# Designing a nanobody against Elongin-B

Target, Elongin-B: MDVFLMIRRHKTTIFTDAKESSTVFELKRIVEGILKRPPDEQRLYKDDQLLDDGKTLGECGFTSQTARPQAPATVGLAFRADDAFEALRIEPFSSPPELPDVMKPQDSGSSANEQAVQ

Starting nanobody, numbered sequentially along the chain: EVQLVESGGGLVKPGGSLRLSCAASGFTLSTYGMAWFRQAPGKEREFVSAITPRGMTAYARSVKGRFTISRDNAKNSLYLQMNSLRAEDTAVYYCAATGRATGGAIAMDFDYWGQGTLVTVSS

The predicted pose of the binder on its target:
Amino acid sequence: MDVFLMIRRHKTTIFTDAKESSTVFELKRIVEGILKRPPDEQRLYKDDQLLDDGKTLGECGFTSQTARPQAPATVGLAFRADDAFEALRIEPFSSPPELPDVMKPQDSGSSANEQAVQ
Amino acid sequence: EVQLVESGGGLVKPGGSLRLSCAASGFTLSTYGMAWFRQAPGKEREFVSAITPRGMTAYARSVKGRFTISRDNAKNSLYLQMNSLRAEDTAVYYCAATGRATGGAIAMDFDYWGQGTLVTVSS
Repeated sequence: MDVFLMIRRHKTTIFTDAKESSTVFELKRIVEGILKRPPDEQRLYKDDQLLDDGKTLGECGFTSQTARPQAPATVGLAFRADDAFEALRIEPFSSPPELPDVMKPQDSGSSANEQAVQ
Repeated sequence: EVQLVESGGGLVKPGGSLRLSCAASGFTLSTYGMAWFRQAPGKEREFVSAITPRGMTAYARSVKGRFTISRDNAKNSLYLQMNSLRAEDTAVYYCAATGRATGGAIAMDFDYWGQGTLVTVSS
């Protein structure tokens, strides 16, 4: 059974799917691929509850009924800074991030040289 | 060159429907994370919906159940079907893309933006 997740930390959001039978550790591997932080520097949470690496997402309460494609469940993420983990903090979903100066509306006429996206 | 061009905006009455399109060029849309954002007058840009390279979707609470994101890989295009429109849906809608995405995972860090298309929901 597939579950659909938002992994969230501060203003960062990662959308991903996973198997209900996948472990918390395997989810940390997905985070590592995107944010480049190894699993031992990550903590994952359901609400305020810290999740154990060896448990499946289903054992943590993420089910295909509650973590749907149109309504993903939230997984909290905290990183270790130096020797201590930061407190879990997730910005509200409606708080827009500041955009980089290099992102421009199409009508500016400056988009011609962006063909190499990889 | 990478371009995202939105279309399909317009004036619609409350309860009505509208379909937005975003034509992508300069990259293969299905390998990118794609999203819709909107910005109402005098407000900051807000998230509406996203889709991952493998097709996982996500929605803001305010639009869940009313809006549907989809794509057509053959046309290299992204879509937003908007149903049961309300006055508060009035905004300029933007298509966005990120290469920081793989399979079913996407980071909300968007490199490319379209110019926007205006949707007005008014009696």

All structures and binding outcomes here are computed predictions, not laboratory measurements.

## Mutant 1

Q: What happens when the binder's CDR2 loop takes two mutations, Arg54 to Tyr and Thr57 to Pro?

A: The mutant is far less likely to bind, by the model. Originally, Arg54 forms a salt bridge with target Asp17 and Thr57 grazes target Pro69; the mutant cannot be placed reliably. Tyrosine removes the charge and proline restricts the backbone, so either could be responsible. The starting design remains the template, the best so far.

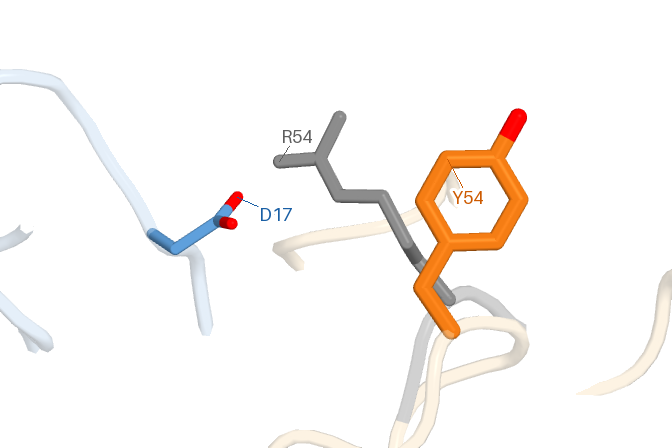
Arg54 to Tyr is overlaid on the earlier pose, with the old side chain gray, the new one orange and target Asp17 blue. Each close-up shows one of several predicted models, with close polar atoms joined by dashes; some don't hold up in repeat predictions, and the text doesn't count them.

## Mutant 2

Q: What about Met56 to Ser in CDR2, with Gly104 to Arg in CDR3?

A: Together they are predicted to boost binding greatly. Met56 rested against target Phe4 and Asp17, whereas serine touches Phe15 and Asp17 and hydrogen-bonds to the latter. Arg104 trades glycine's backbone-to-backbone bond with target Asp17 for other hydrogen bonds to Thr16 and the Asp17 backbone, and reaches Ile30.

The binder shifts, bringing its Thr52 against target Phe15 and its Tyr59 into a backbone bond with target Pro69. A small hydroxyl plausibly suits the acidic Asp17, but neither mutation can be credited alone. This becomes the template.

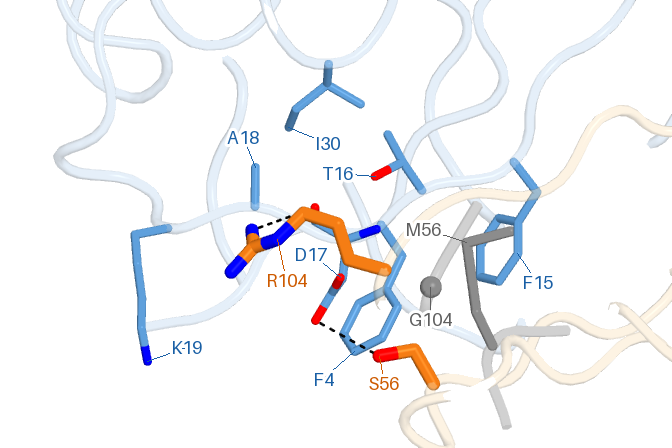
Met56 to Ser and Gly104 to Arg appear with target Phe4, Phe15, Thr16, Asp17 and Ile30.

## Mutant 3

Q: How does the binder fare with Tyr59 to Pro in CDR2 and Arg100 to Asp in CDR3?

A: Predicted binding diminishes sharply, and no dependable pose emerges. In the template, Tyr59 lies against target Pro69 and Gln70 and bonds to the Pro69 backbone, while Arg100 only brushes target Ile34. Proline lacks both the aromatic ring and a backbone NH, a plausible cause, though the charge reversal may also matter. The template stays.

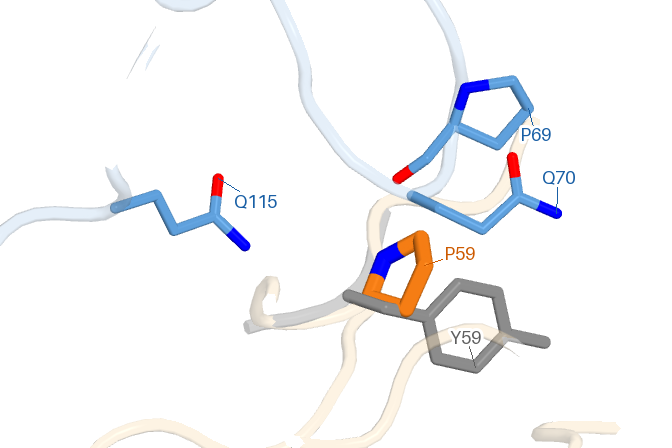
Tyr59 to Pro is laid onto the earlier pose near target Pro69 and Gln70.

## Mutant 4

Q: What does Arg104 to Tyr, in CDR3, do alone?

A: By the model, it leaves the nanobody much less likely to bind. Arg104 hydrogen-bonds to target Thr16 and Asp17 and touches Ile30; with tyrosine, no convincing complex forms. A rigid ring probably cannot replace arginine's flexible reach and positive tip beside an aspartate. Arg104 is kept.

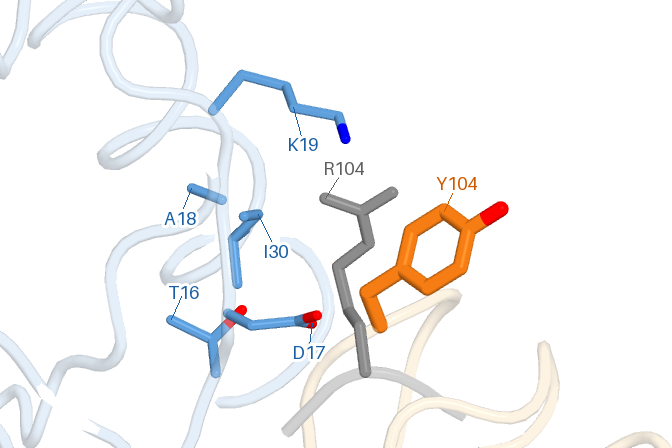
Arg104 to Tyr is shown with target Thr16, Asp17 and Ile30.

## Mutant 5

Q: Further along CDR3, what follows from Ile106 to Met?

A: This mutation is predicted to boost binding. Both residues lie against target Phe15 and share a backbone hydrogen bond with it, so the local contacts do not explain the gain. However, the pose adjusts, and binder Arg104 gains a backbone-to-backbone bond with target Asp17. Unbranched methionine may let the loop settle better along the target's strand. Met106 joins the template.

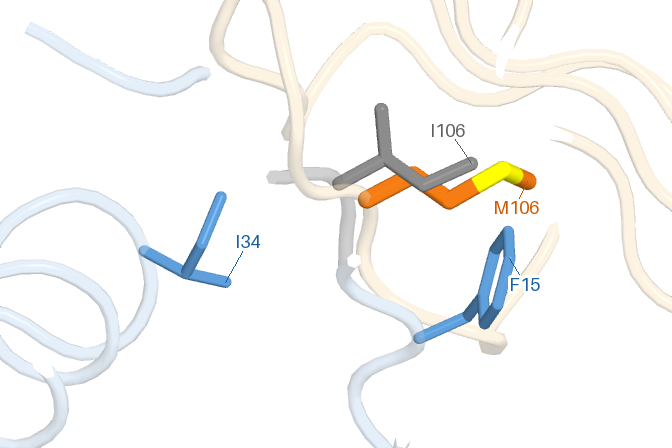
Ile106 to Met is drawn beside target Phe15 and Ile34.

## Mutant 6

Q: Suppose CDR3 takes Ala101 to Met and Ala105 to Arg. What then?

A: Binding becomes far less likely, by the model, which finds no reliable placement. Ala101 only skims target Ile34, while Ala105 nestles against Thr16 on the target's strand and Ile34 on its helix. That space may be too tight and nonpolar for arginine, although Met101 could share the blame. Neither mutation is retained.

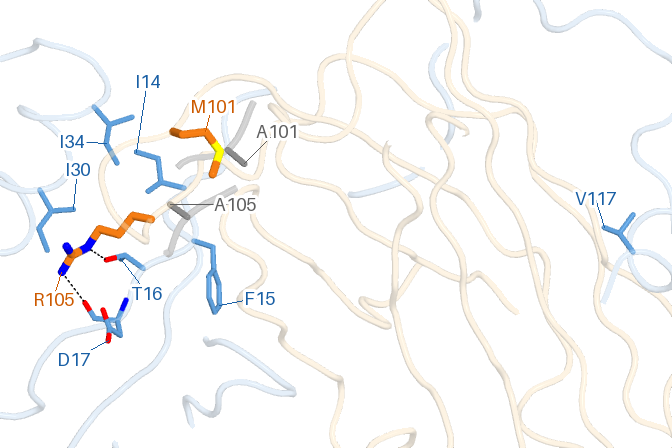
Ala105 to Arg and Ala101 to Met appear with target Ile14, Thr16, Ile30 and Ile34.

## Mutant 7

Q: And Ala105 to Thr, by itself?

A: Predicted binding is essentially unchanged. Threonine keeps alanine's contacts with target Thr16 and Ile34, adds a hydrogen bond to Thr16 and reaches Ile30. As the pose moves, though, binder Arg104 loses its own contact with Ile30 and a hydrogen bond to the target's Asp17 backbone. The gains and losses seem to cancel, and the template keeps alanine.

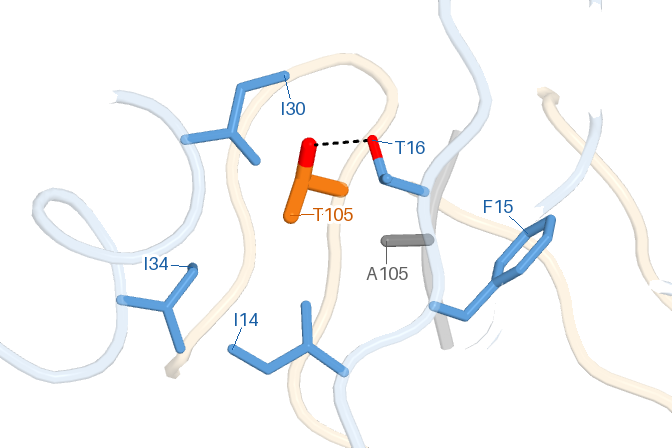
Ala105 to Thr is shown among target Thr16, Ile30 and Ile34.

## Mutant 8

Q: What comes of pairing Ser56 to Ile in CDR2 with Arg104 to Thr in CDR3?

A: The pair is predicted to diminish binding greatly. Isoleucine adds contact with target Phe4 but lacks serine's hydrogen bond to Asp17. Thr104 touches and hydrogen-bonds to Asp17, yet gives up the salt bridge that arginine makes there in this template, along with its links to target Thr16 and Ile30. Binder Phe47 also slips off target Met6. The thinner polar network is a likely cause, though the two effects cannot be separated. The template stands.

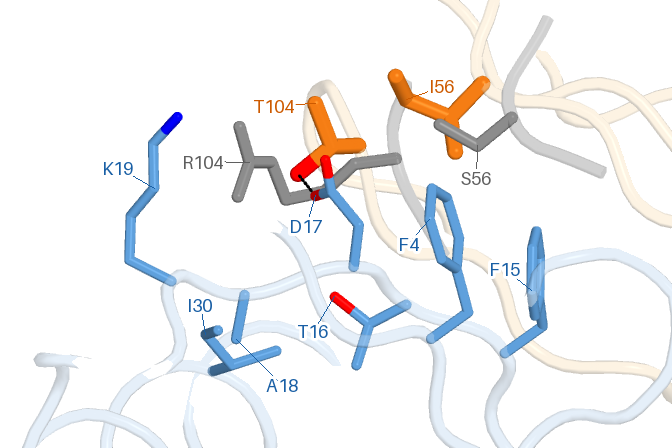
Arg104 to Thr and Ser56 to Ile are drawn with target Phe4, Phe15, Thr16, Asp17 and Ile30.

## Mutant 9

Q: How does the single CDR2 mutation Ser56 to Arg turn out?

A: This mutant is less likely to bind, by the model. Arginine forms salt bridges with target Asp2 and Asp17 but drops serine's contact with Phe15. The binder also moves, and its Arg104 loses hydrogen bonds to the Asp17 backbone. New charge pairs apparently do not repay the disturbance to CDR3, so Ser56 stays.

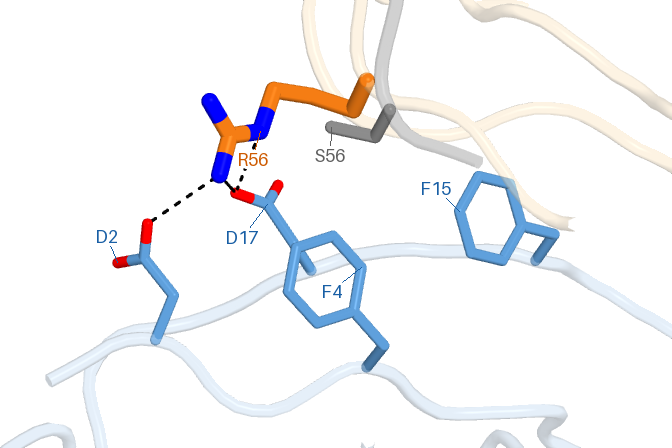
Ser56 to Arg appears with target Asp2, Phe4, Phe15 and Asp17.

## Mutant 10

Q: What is the effect of Met108 to Tyr with Tyr112 to Arg, both in CDR3?

A: They diminish predicted binding steeply. Tyr108 preserves methionine's backbone bond to target Thr13 and its contacts with Thr13 and Phe15, but loses Phe93. In the shifted pose, binder Phe47 leaves target Met6, and binder Ser56 no longer nestles against Phe15 and Asp17. The ring may fit poorly here. Position 112 makes no lasting contact before or after, but could affect the loop's shape. Both mutations are dropped.

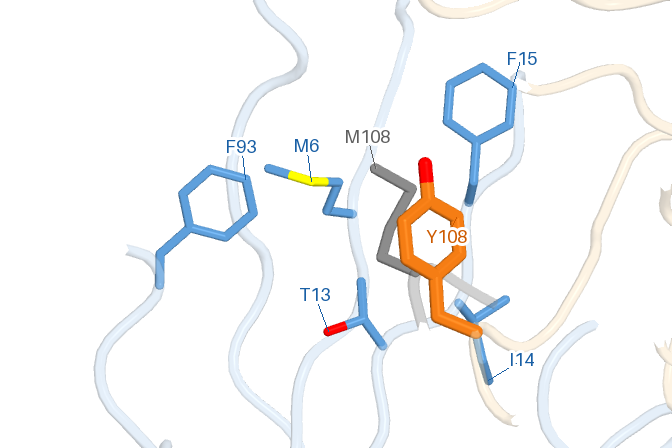
Met108 to Tyr is shown with target Met6, Thr13, Phe15 and Phe93.

## Mutant 11

Q: Staying in CDR3, what about Ala105 to Leu and Tyr112 to Leu?

A: The model makes this mutant far less likely to bind and cannot settle on a pose. Tyr112 has no stable target contact to lose, so suspicion falls on leucine crowding alanine's place against target Thr16 and Ile34. That fits the results with arginine and the smaller threonine, although neither large residue is tested alone. The template is unchanged.

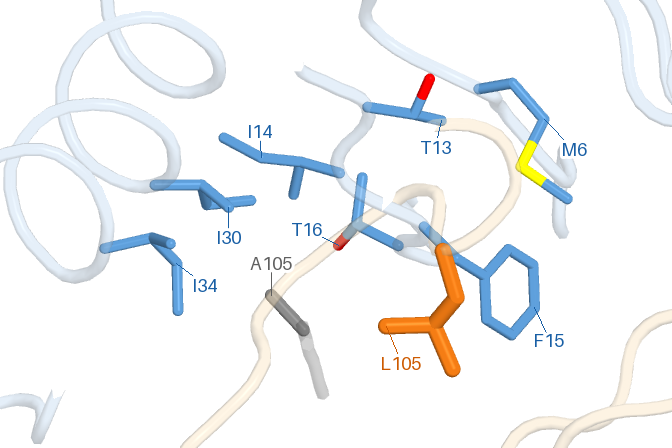
Ala105 to Leu is superimposed on the earlier pose beside target Thr16, Ile30 and Ile34.

## Mutant 12

Q: Where does Met106 to Tyr, in CDR3, lead?

A: It is predicted to diminish binding severely. Methionine lies against target Phe15 and bonds to its backbone, whereas the mutant has no trustworthy pose. Since isoleucine and methionine both fit, a broad, polar-tipped ring may keep the backbones from pairing. Met106 remains.

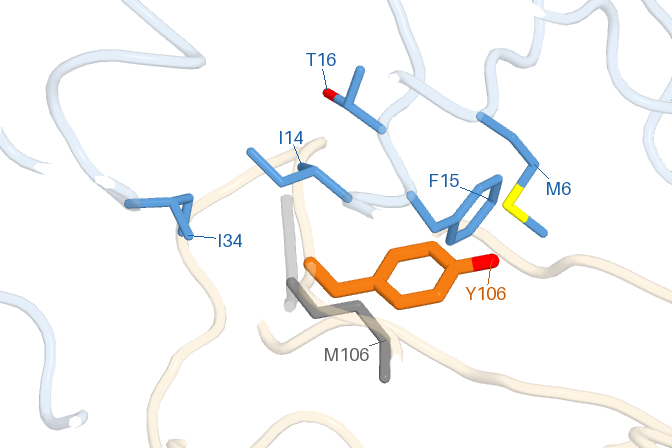
Met106 to Tyr is overlaid on the earlier pose with target Ile14, Phe15 and Ile34.

## Mutant 13

Q: What happens with Leu29 to Phe in CDR1 and Ala107 to Leu in CDR3?

A: The nanobody is more likely to bind, by the model. Ala107 only grazed target Thr13, Ile14 and Ile34; in an adjusted pose, leucine rests against Ile34. Covering that hydrophobic helix residue is a plausible source of the gain. Position 29 has no persistent target contact either way, but may contribute indirectly. Both mutations enter the template.

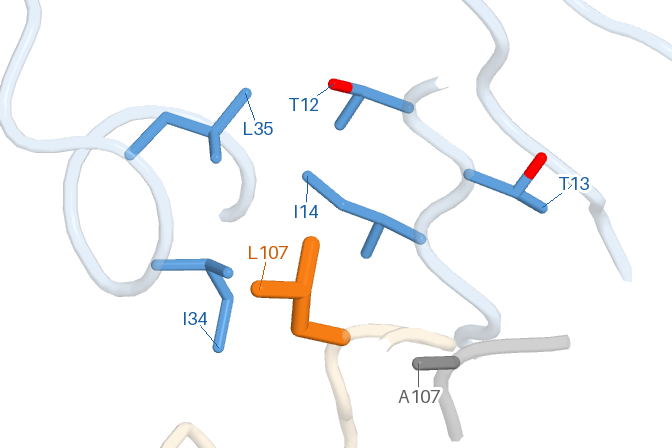
Ala107 to Leu is drawn with target Thr13, Ile14, Ile34 and Leu35.

## Mutant 14

Q: How about Ser56 to Ala in CDR2 with Leu107 to Pro in CDR3?

A: Binding is much less likely, by the model, and no credible complex appears. Alanine lacks the hydroxyl that serine offers target Asp17. Proline replaces the leucine resting on target Ile34 and may distort a stretch that pairs with the target's backbone. Either could account for the loss, and the template holds.

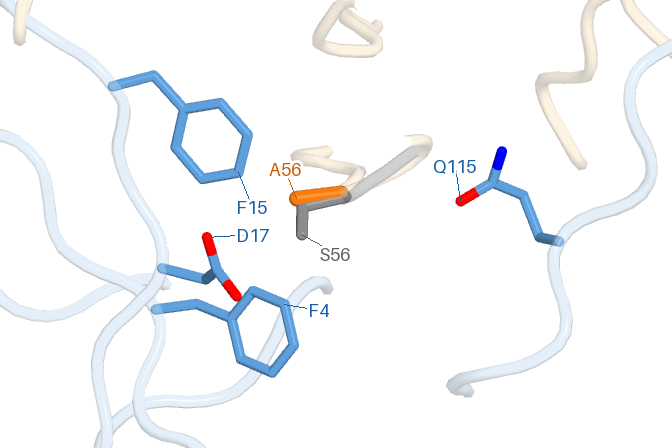
Ser56 to Ala is laid onto the earlier pose near target Phe4, Phe15 and Asp17.

## Mutant 15

Q: What does Thr57 to Phe do in CDR2?

A: The mutant is about as likely to bind as the template, by the model. Threonine scarcely reaches target Pro69, while phenylalanine leans against it as the pose shifts. Aromatic rings often sit well on proline, and the contacts do not show why this one brings no clear gain. Thr57 is kept.

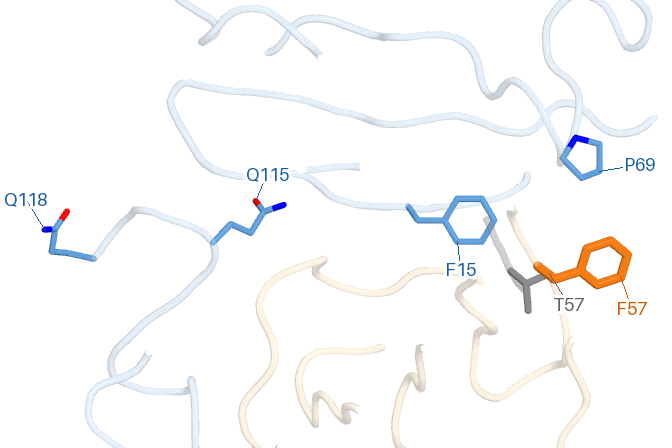
Thr57 to Phe appears with target Phe15 and Pro69.

## What Elongin-B wants from a binder

The best design is mutant 13, which the model makes far more likely to bind than the start. It carries Leu29 to Phe, Met56 to Ser, Gly104 to Arg, Ile106 to Met and Ala107 to Leu.

Final sequence: EVQLVESGGGLVKPGGSLRLSCAASGFTFSTYGMAWFRQAPGKEREFVSAITPRGSTAYARSVKGRFTISRDNAKNSLYLQMNSLRAEDTAVYYCAATGRATGRAMLMDFDYWGQGTLVTVSS

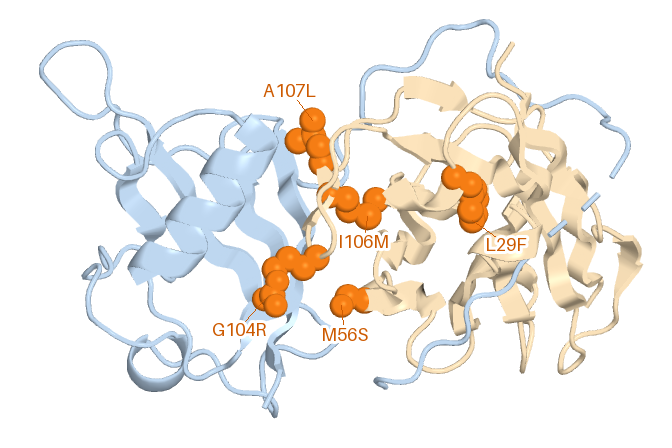
The final complex shows the target in pale blue and the binder in pale orange, with side chains that differ from the start as orange spheres.

The predictions favor a CDR3 that runs along the target's strand, with binder positions 104, 106 and 108 bonding backbone to backbone with target Asp17, Phe15 and Thr13. Long, flexible side chains do best here: arginine at 104 and methionine at 106 and 108. Between them, facing target Ile34, the preference appears to be alanine or threonine at 105 and hydrophobic leucine at 107.

In CDR2, they favor a small hydrogen-bonding serine at 56 beside target Asp17, with binder Thr52 and Ala58 on target Phe15 and binder Tyr59 on target Pro69 and Gln70. Framework Phe47 adds hydrophobic contact with target Met6 and Phe93.

The clearest things to avoid, by the model, are tyrosine at 104 or 106 and arginine at 56, each tested alone. Paired mutations also caution against large residues at 105, tyrosine at 108, and proline at 57, 59 or 107.